The starting design was a 124-residue nanobody modelled against the chromosome partitioning protein ParA from Gammaproteobacteria. It lay across a largely helical surface, using framework residues as well as all three CDR loops. Changes in binding, like the structures behind them, were computed and not measured.

Target sequence: MSIQNIRLLLNQLQDEIRTTDLDPETRRMIEDLEAEVQSVHDIDSDDADRDMDGADTTQIAEQATLLETRFAAEHPTAERVMREIINTLARIGI

Starting nanobody, numbered sequentially along the chain: QVQLVESGGGLVQAGGSLRLSCAASERIDSFAWMGWFRQAPGKEREFVAAIVMSSGITDYADSVKGRFTISRDNNKNTISLQMNSLKPEDTAVYYCAALGLVSDGGRLEYKRHWGQGTQVTVSS

Structure prediction before any mutation:
């Protein structure tokens, strides 16, 4: 599934940045993105009380876009992974 | 082909202000983001500011928060960077950048685009 592809790409990103010296805000943005992706994944659960709509996927796209801008100058492999996430989200959301 | 053209660079004294502009050859509302990066002599290019085109949400590097403001004008097809309270360490070549759609082999994919850069020099 497409959300599972994004989770796999996030795992690849984590592997890429494990040895990379990232500023604390960029690391926090990655943690926030992972949490948001996990929140969308949990929509498949039996928790019918949660109102999960297209805003969650929009938030993931926004967060991925912000992260991609941060990687665009200095971290070409991480940027490529983020751009792949953005392109995956664009295919789903249309 | 997406083209980005910066303008507004120059020499300014510390504490002064400068406004950069970037014109795009494609409609900017089709980009995922547009933004500004800078590169000082002997340093790596660094993120300065960006705007997410779908939402208008902005983000800034810590070193410029509170001093720089990114904005867009869809009618003029430009983004701008208002730089206030300039410091000598802001001296750099400033690059406009965008993530825009390109048709490659019949598929649309987001690709990164860079301007040629404009020099900003802040004297003490």
């Amino acid at each position: 599934m497409s959300i599972q592809n994004i989770r796999l790409l996030l795992n690849q990103l984590q592997d890429e940045i494990r040895t990379t010296d990232l500023d604390p805000e960029t690391r926090r943005m990655i943690e926030d993105l992972e949490a948001e992706v996990q929140s969308v994944h949990d929509i498949d659960s039996d928790d019918a009380d949660r109102d999960m709509d297209g805003a969650d996927t929009t938030q993931i796209a926004e967060q991925a876009t912000l992260l991609e801008t941060r990687f665009a100058a200095e971290h070409p492999t991480a940027e490529r992974v983020m751009r792949e996430i953005i392109n995956t989200l664009a295919r789903i959301g249309i | 082909q997406v083209q980005l053209v910066e303008s507004g660079g120059g020499l300014v004294q510390a504490g002064g202000s400068l406004r950069l502009s970037c014109a795009a050859s494609e409609r900017i509302d089709s980009f995922a983001w547009m933004g500004w990066f800078r590169q000082a002599p002997g340093k790596e290019r660094e993120f300065v500011a960006a705007i997410v085109m779908s939402s208008g949400i902005t983000d800034y590097a810590d070193s410029v928060k509170g001093r720089f403001t990114i904005s867009r004008d869809n009618n003029k097809n430009t983004i701008s960077l208002q730089m206030n309270s300039l410091k000598p360490e802001d001296t750099a070549v400033y690059y406009c950048a965008a993530l825009g759609l390109v048709s490659d082999g019949g598929r649309l994919e987001y690709k990164r685009h860079w301007g040629q850069g404009t020099q900003v020099t802040v004297s003490s």

The binder's Trp33, Ala50, Val52 and Ile57 covered the target's helix from Glu62 to Thr69, while framework residues Phe37 and Phe47 continued along it to Ala73. In CDR3, Leu99 and Tyr110 met the target's Ile86. Salt bridges joined the binder's Asp59, Lys65, Glu109 and Arg112 to the target's Arg70, Glu25, Arg91 and Glu79, respectively.

The first step, K111Y in CDR3, was predicted to bind about as tightly as the start. Lysine and tyrosine alike only grazed the target's Arg83. The binder's Glu109 gained a hydrogen bond to the target's Asn87 without evident benefit, and the substitution was not kept.

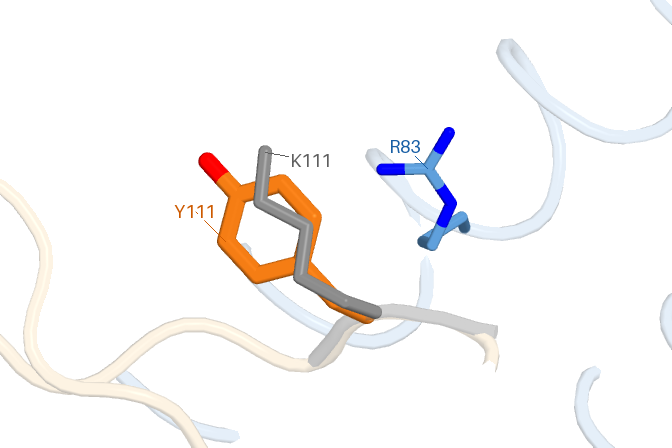
K111Y beside the target's Arg83, with the old side chain gray, the new one orange and target residues blue. These views use one predicted model apiece and draw its polar contacts as dashes; a bond that most other predictions lack is treated as absent in the text.

Between the starting design and Y110W, the better predicted binder was the starting design. Tyr110 had rested on the target's Ile86 and Ala90, with its backbone hydrogen-bonded to Asn87. The variant could not be placed reliably, so perhaps the larger indole did not fit there.

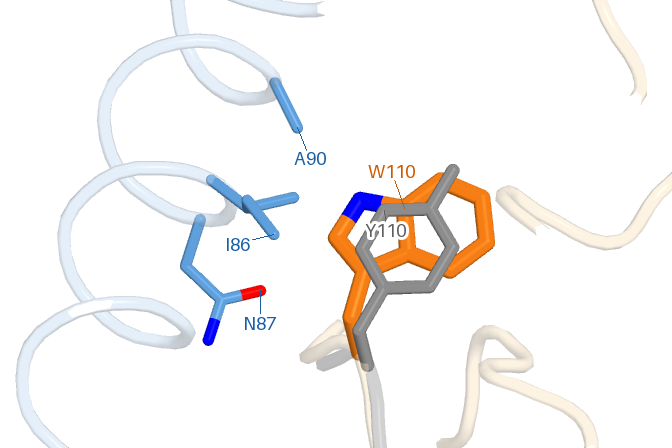
Y110W with the target's Ile86, Asn87 and Ala90.

In the model, I57S with E109K probably impaired recognition. Ile57 had lain against the target's Glu62, and Glu109 had paired with its Arg91. Lysine would put like charges together, and serine offers less packing surface, but with no dependable pose neither could be singled out.

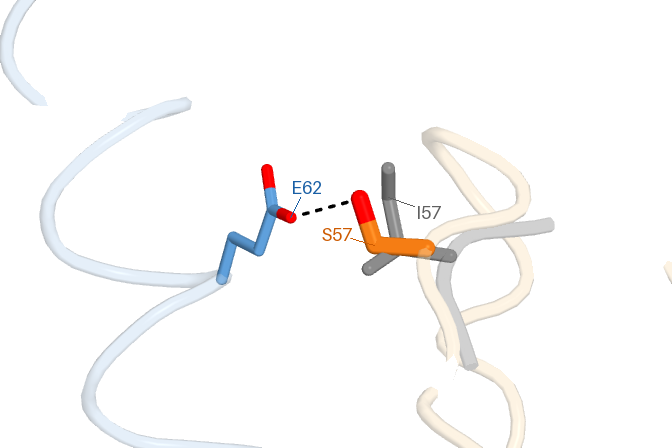
I57S near the target's Glu62.

I57K left predicted binding about where it was. The lysine still packed against the target's Glu62, added a salt bridge to it and reached Leu66. Meanwhile the binder's Lys65 lost its bridge to the target's Glu25, which may have offset the gain. Ile57 stayed.

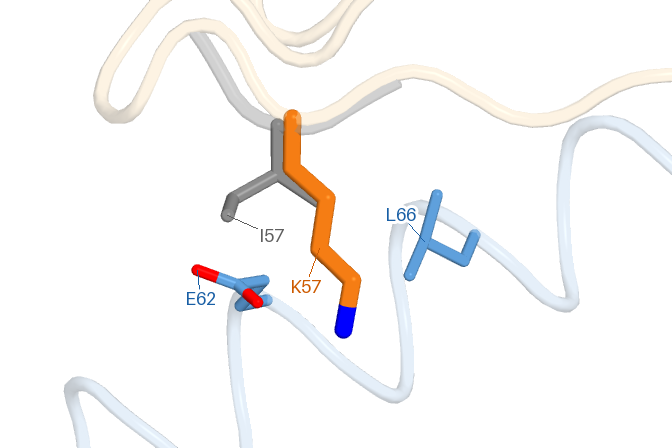
I57K with the target's Glu62 and Leu66.

Of the starting design and V52S, the start was by far the better predicted binder. Val52 in CDR2 had sat on the target's Thr65 and Leu66, and the serine variant found no convincing placement. A small polar group probably could not replace that nonpolar packing.

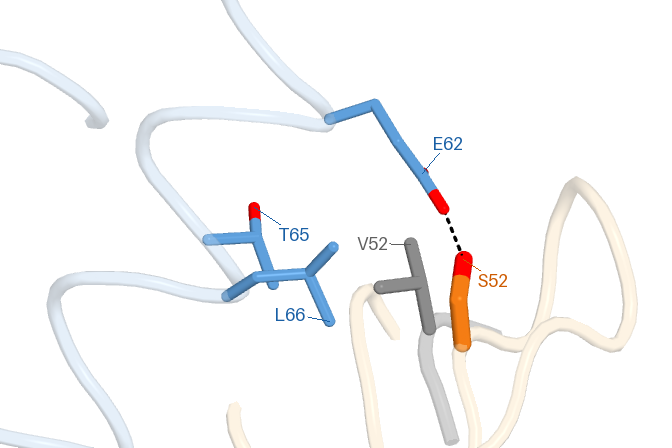
V52S with the target's Glu62, Thr65 and Leu66.

The model suggested that A50R with L99V severely impaired recognition. Ala50 had fitted against the target's Thr69, and Leu99 against Glu68 and Ile86. No trustworthy complex emerged. Arginine may have crowded a space suited to a methyl group, or valine may have fallen short of its partners.

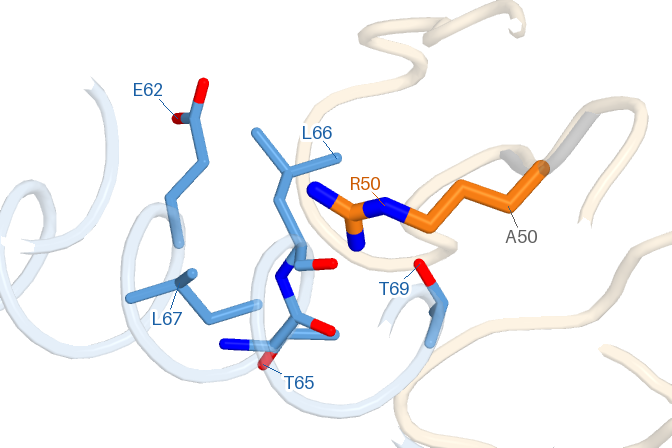
A50R, laid onto the earlier design's pose, with the target's Glu62, Thr65, Leu66, Leu67 and Thr69.

S55R with L99F was predicted to bind much more loosely. Ser55 had only brushed the target's Glu62, whereas Leu99 had packed against Glu68 and Ile86. Both replacements added bulk, but the pose was too uncertain to show whether either was obstructed.

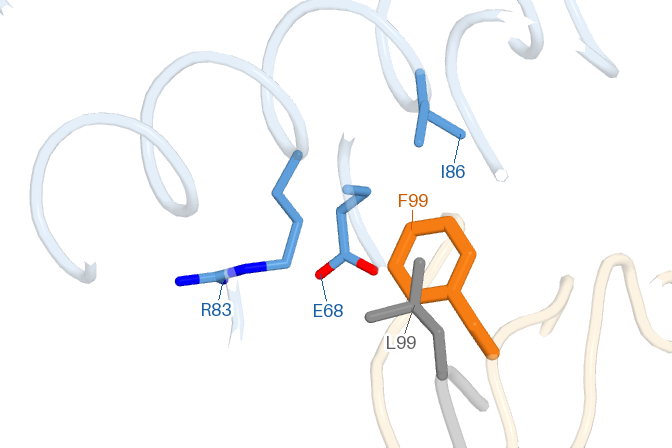
L99F with the target's Glu68, Arg83 and Ile86.

Set against Y110Q with R112Y, the starting design was again far ahead in predicted binding. This pair removed the ring lying on the target's Ile86 and Ala90, along with the arginine that packed on Ala72, hydrogen-bonded to its backbone and paired with Glu79. Either loss could explain why the variant had no well-defined pose.

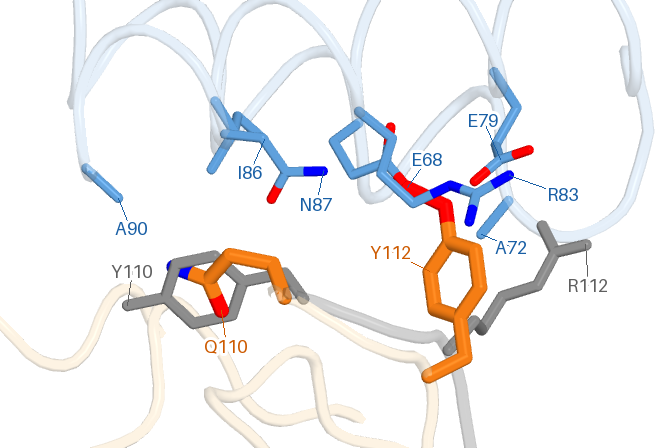
R112Y and Y110Q with the target's Glu68, Ala72, Glu79, Arg83, Ile86, Asn87 and Ala90.

L99H on its own probably did severe harm to recognition, according to the model. Leucine's contacts with the target's Glu68 and Ile86 gave way to an unresolved placement. This suggested that a flat, polar imidazole was a poor stand-in for a branched aliphatic side chain here.

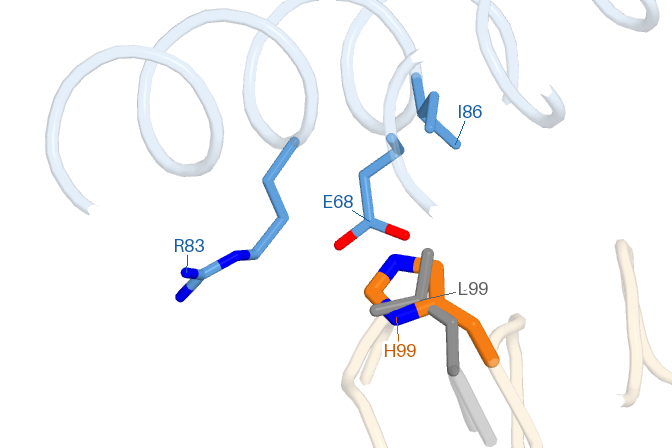
L99H with the target's Glu68, Arg83 and Ile86.

E109V with Y110F loosened predicted binding. Valine could not form the salt bridge to the target's Arg91, while phenylalanine retained the ring that had met Ile86 and Ala90 but lacked the hydroxyl. No reliable pose was obtained to separate these effects, and the starting design remained the best so far.

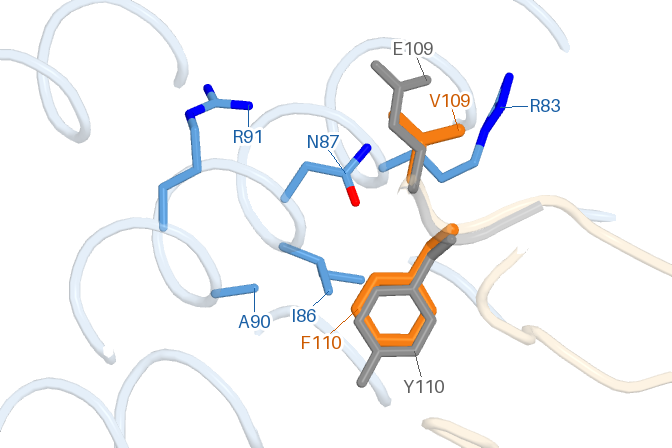
Y110F and E109V with the target's Arg83, Ile86, Asn87, Ala90 and Arg91.

Between the start and A32I with S54R, the better predicted binder was the variant. Ile32 packed against the target's Thr65, which alanine had scarcely reached, and Arg54 hydrogen-bonded to the backbone of Ile94, where serine had no lasting contact. The binder's Arg112 also gained a bond to the target's Glu68 backbone, although Phe37, Leu99 and Tyr110 each gave up some packing. Both longer side chains may have helped, and both were carried forward.

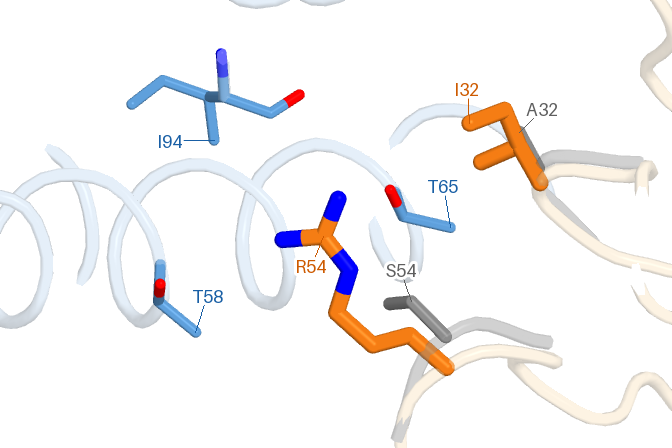
A32I and S54R with the target's Thr58, Thr65 and Ile94.

R54Y with Y110N probably weakened recognition in the model, relative to this new design. It removed the arginine bonded to the target's Ile94 backbone and the ring resting on Asn87 and Ala90. The variant could not be docked with assurance, leaving each substitution's share unknown.

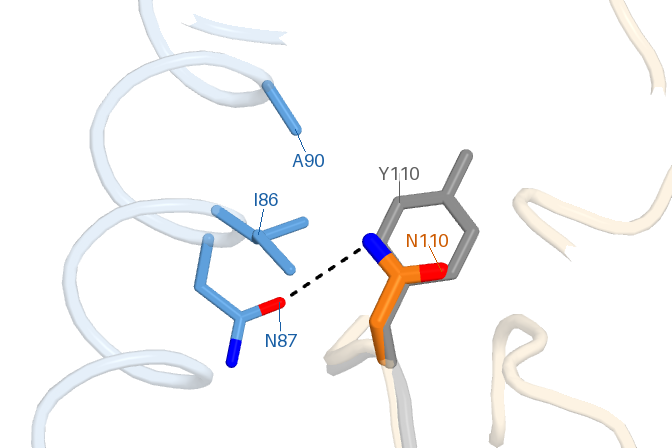
Y110N with the target's Ile86, Asn87 and Ala90.

W33A was predicted to bind much more tightly than the best design so far, and was kept. Trp33 had packed on the target's Thr65, Glu68 and Thr69 and hydrogen-bonded to Glu68, whereas alanine merely skimmed Thr65. The binder's Phe37 now gained packing on the target's Thr69 and Ala73, so removing the indole may have let the framework settle against the helix.

The contacts did not fully explain so large a gain. The binder's Arg54 lost its hydrogen bond, Val52 and Leu99 lost some packing, and Arg107 came close to the target's similarly charged Arg91.

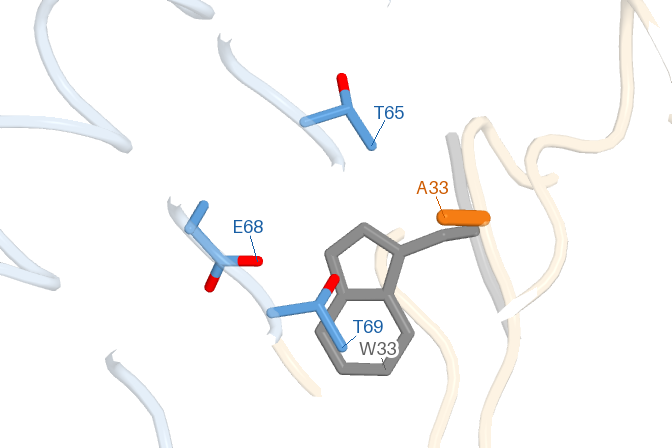
W33A with the target's Thr65, Glu68 and Thr69.

Of the best design so far and V52L with R107S, the variant was the stronger predicted binder. Val52 had by then been touching the target's Glu62 and Leu66, and leucine kept both while regaining Thr65. Ser107 made no stable contact, but it removed the positive charge near the target's Arg91. Fuller packing, less repulsion or both could account for the improvement, and the pair was carried forward.

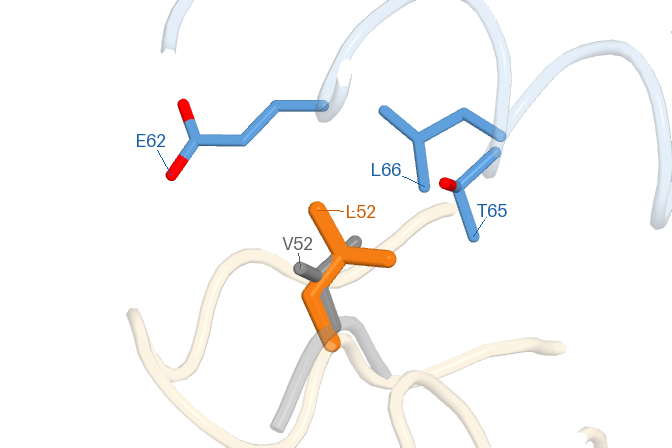
V52L with the target's Glu62, Thr65 and Leu66.

The model indicated that S55G with Y110D probably damaged recognition badly. In the best design so far, Ser55 hydrogen-bonded to the target's Glu62, while Tyr110 packed on Ile86 and bonded through its backbone to Arg83 and Asn87. Neither replacement held a consistent contact, and the binder's Arg112 came off the target's Ala72. Glycine has no hydroxyl to offer, and aspartate is a poor match for an isoleucine surface.

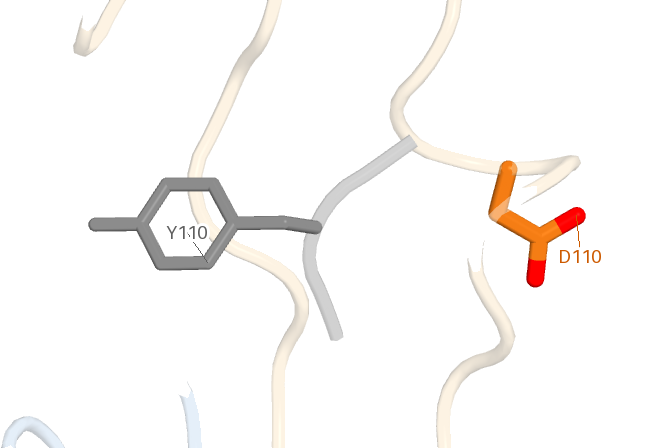
Y110D, with the old binder laid onto the new pose and no target residue near enough to draw.

L99H with Y110H gave far looser predicted binding. Leu99 had packed on the target's Glu68 and Arg83, but histidine only grazed Thr65 and Glu68. His110 touched Ile86 and Asn87 without tyrosine's backbone hydrogen bonds, and the binder's Ala50 left the target's Thr69. The result agreed with L99H alone, though position 110 may also have contributed.

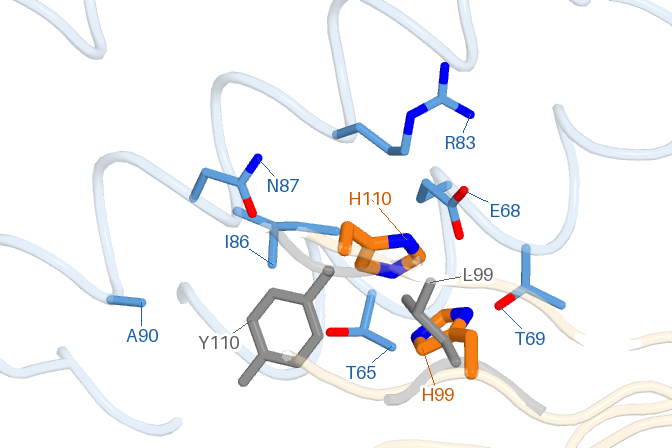
Y110H and L99H with the target's Thr65, Glu68, Thr69, Arg83, Ile86, Asn87 and Ala90.

Compared with I32G and S55Y together, the best design so far was much the better predicted binder. Glycine gave up the packing on the target's Thr65, and tyrosine traded serine's hydrogen bond to Glu62 for packing on Thr58 and Glu62. Farther away, the binder's Arg112 gained a hydrogen bond to the target's Thr69 but lost its salt bridge to Glu79, suggesting that the binder had shifted.

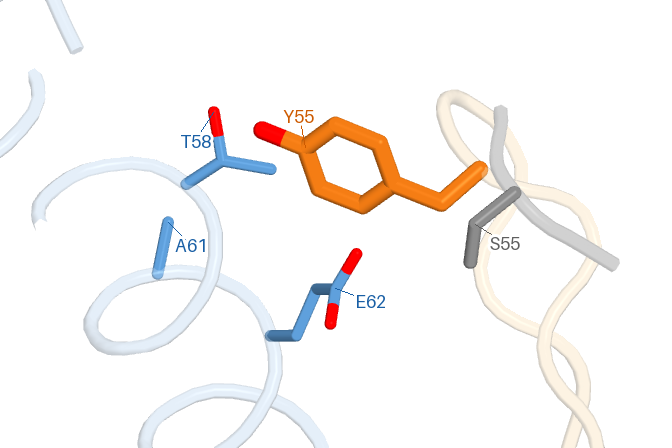
S55Y with the target's Thr58, Ala61 and Glu62.

In the model, Y110M with R112N probably caused a large loss of recognition. Methionine kept the packing on the target's Ile86 and the backbone bond to Arg83, but not the one to Asn87. Asn112 replaced arginine's salt bridges to Glu68 and Glu79 with hydrogen bonds and no longer packed on Ala72. A neutral amide plausibly held those two acids less well, although the tyrosine's loss could have mattered too.

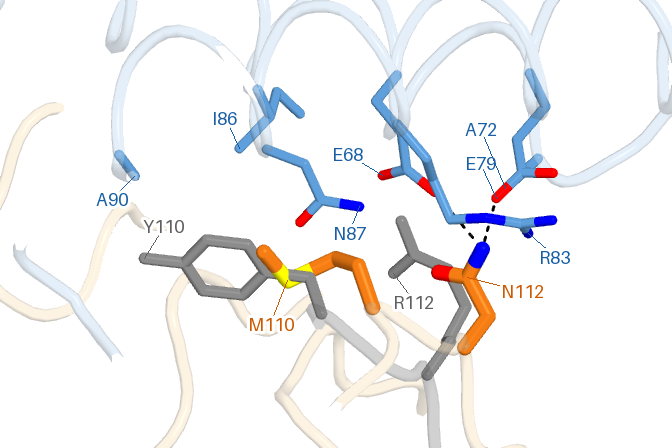
R112N and Y110M with the target's Glu68, Ala72, Glu79, Arg83, Ile86, Asn87 and Ala90.

The best design overall carried A32I, W33A, V52L, S54R and R107S. It was predicted to bind far better than the start, with a confidently modelled interface.

Final sequence: QVQLVESGGGLVQAGGSLRLSCAASERIDSFIAMGWFRQAPGKEREFVAAILMRSGITDYADSVKGRFTISRDNNKNTISLQMNSLKPEDTAVYYCAALGLVSDGGSLEYKRHWGQGTQVTVSS

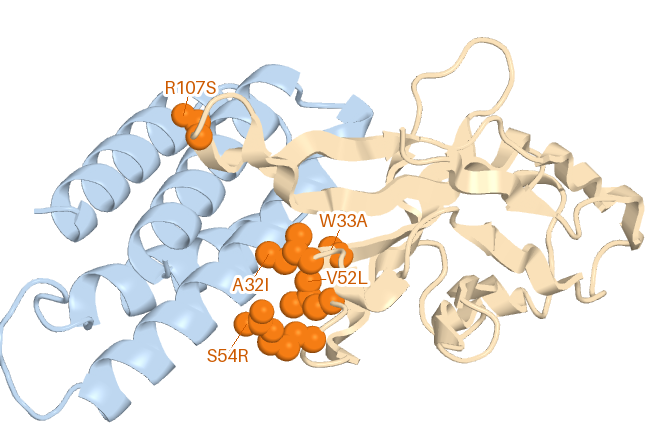
The whole final complex, with the target pale blue, the binder pale orange and side chains that differ from the start as orange spheres.

Along the target's helix from Glu62 to Ala73, the predictions favored close nonpolar packing, supplied by the binder's Ile32, Leu52, Ala50, Phe37 and Phe47. The clearest single lesson was alanine over tryptophan at binder position 33, despite the tryptophan's extensive contacts. Position 52 appeared to need an aliphatic side chain, with serine strongly disfavored. At the edges, the binder's Ser55 hydrogen-bonded to the target's Glu62 and Asp59 paired with Arg70. Arg54 had no firm contact in the end, so its value remained uncertain.

In CDR3, the predictions favored Leu99 against the target's Glu68 and Arg83, Tyr110 over Ile86 with backbone bonds to Arg83 and Asn87, and Arg112 between Glu68 and Glu79. Every variant that replaced one of these three fared worse, though only L99H and Y110W were tested alone. Binder positions 57 and 111 each tolerated a substitution without gain. Overall, the predictions favored preserving that CDR3 trio and avoiding bulk at position 33, polar replacements at 52 and 99 and, more tentatively, a large side chain at 50 or positive charge near the target's Arg91.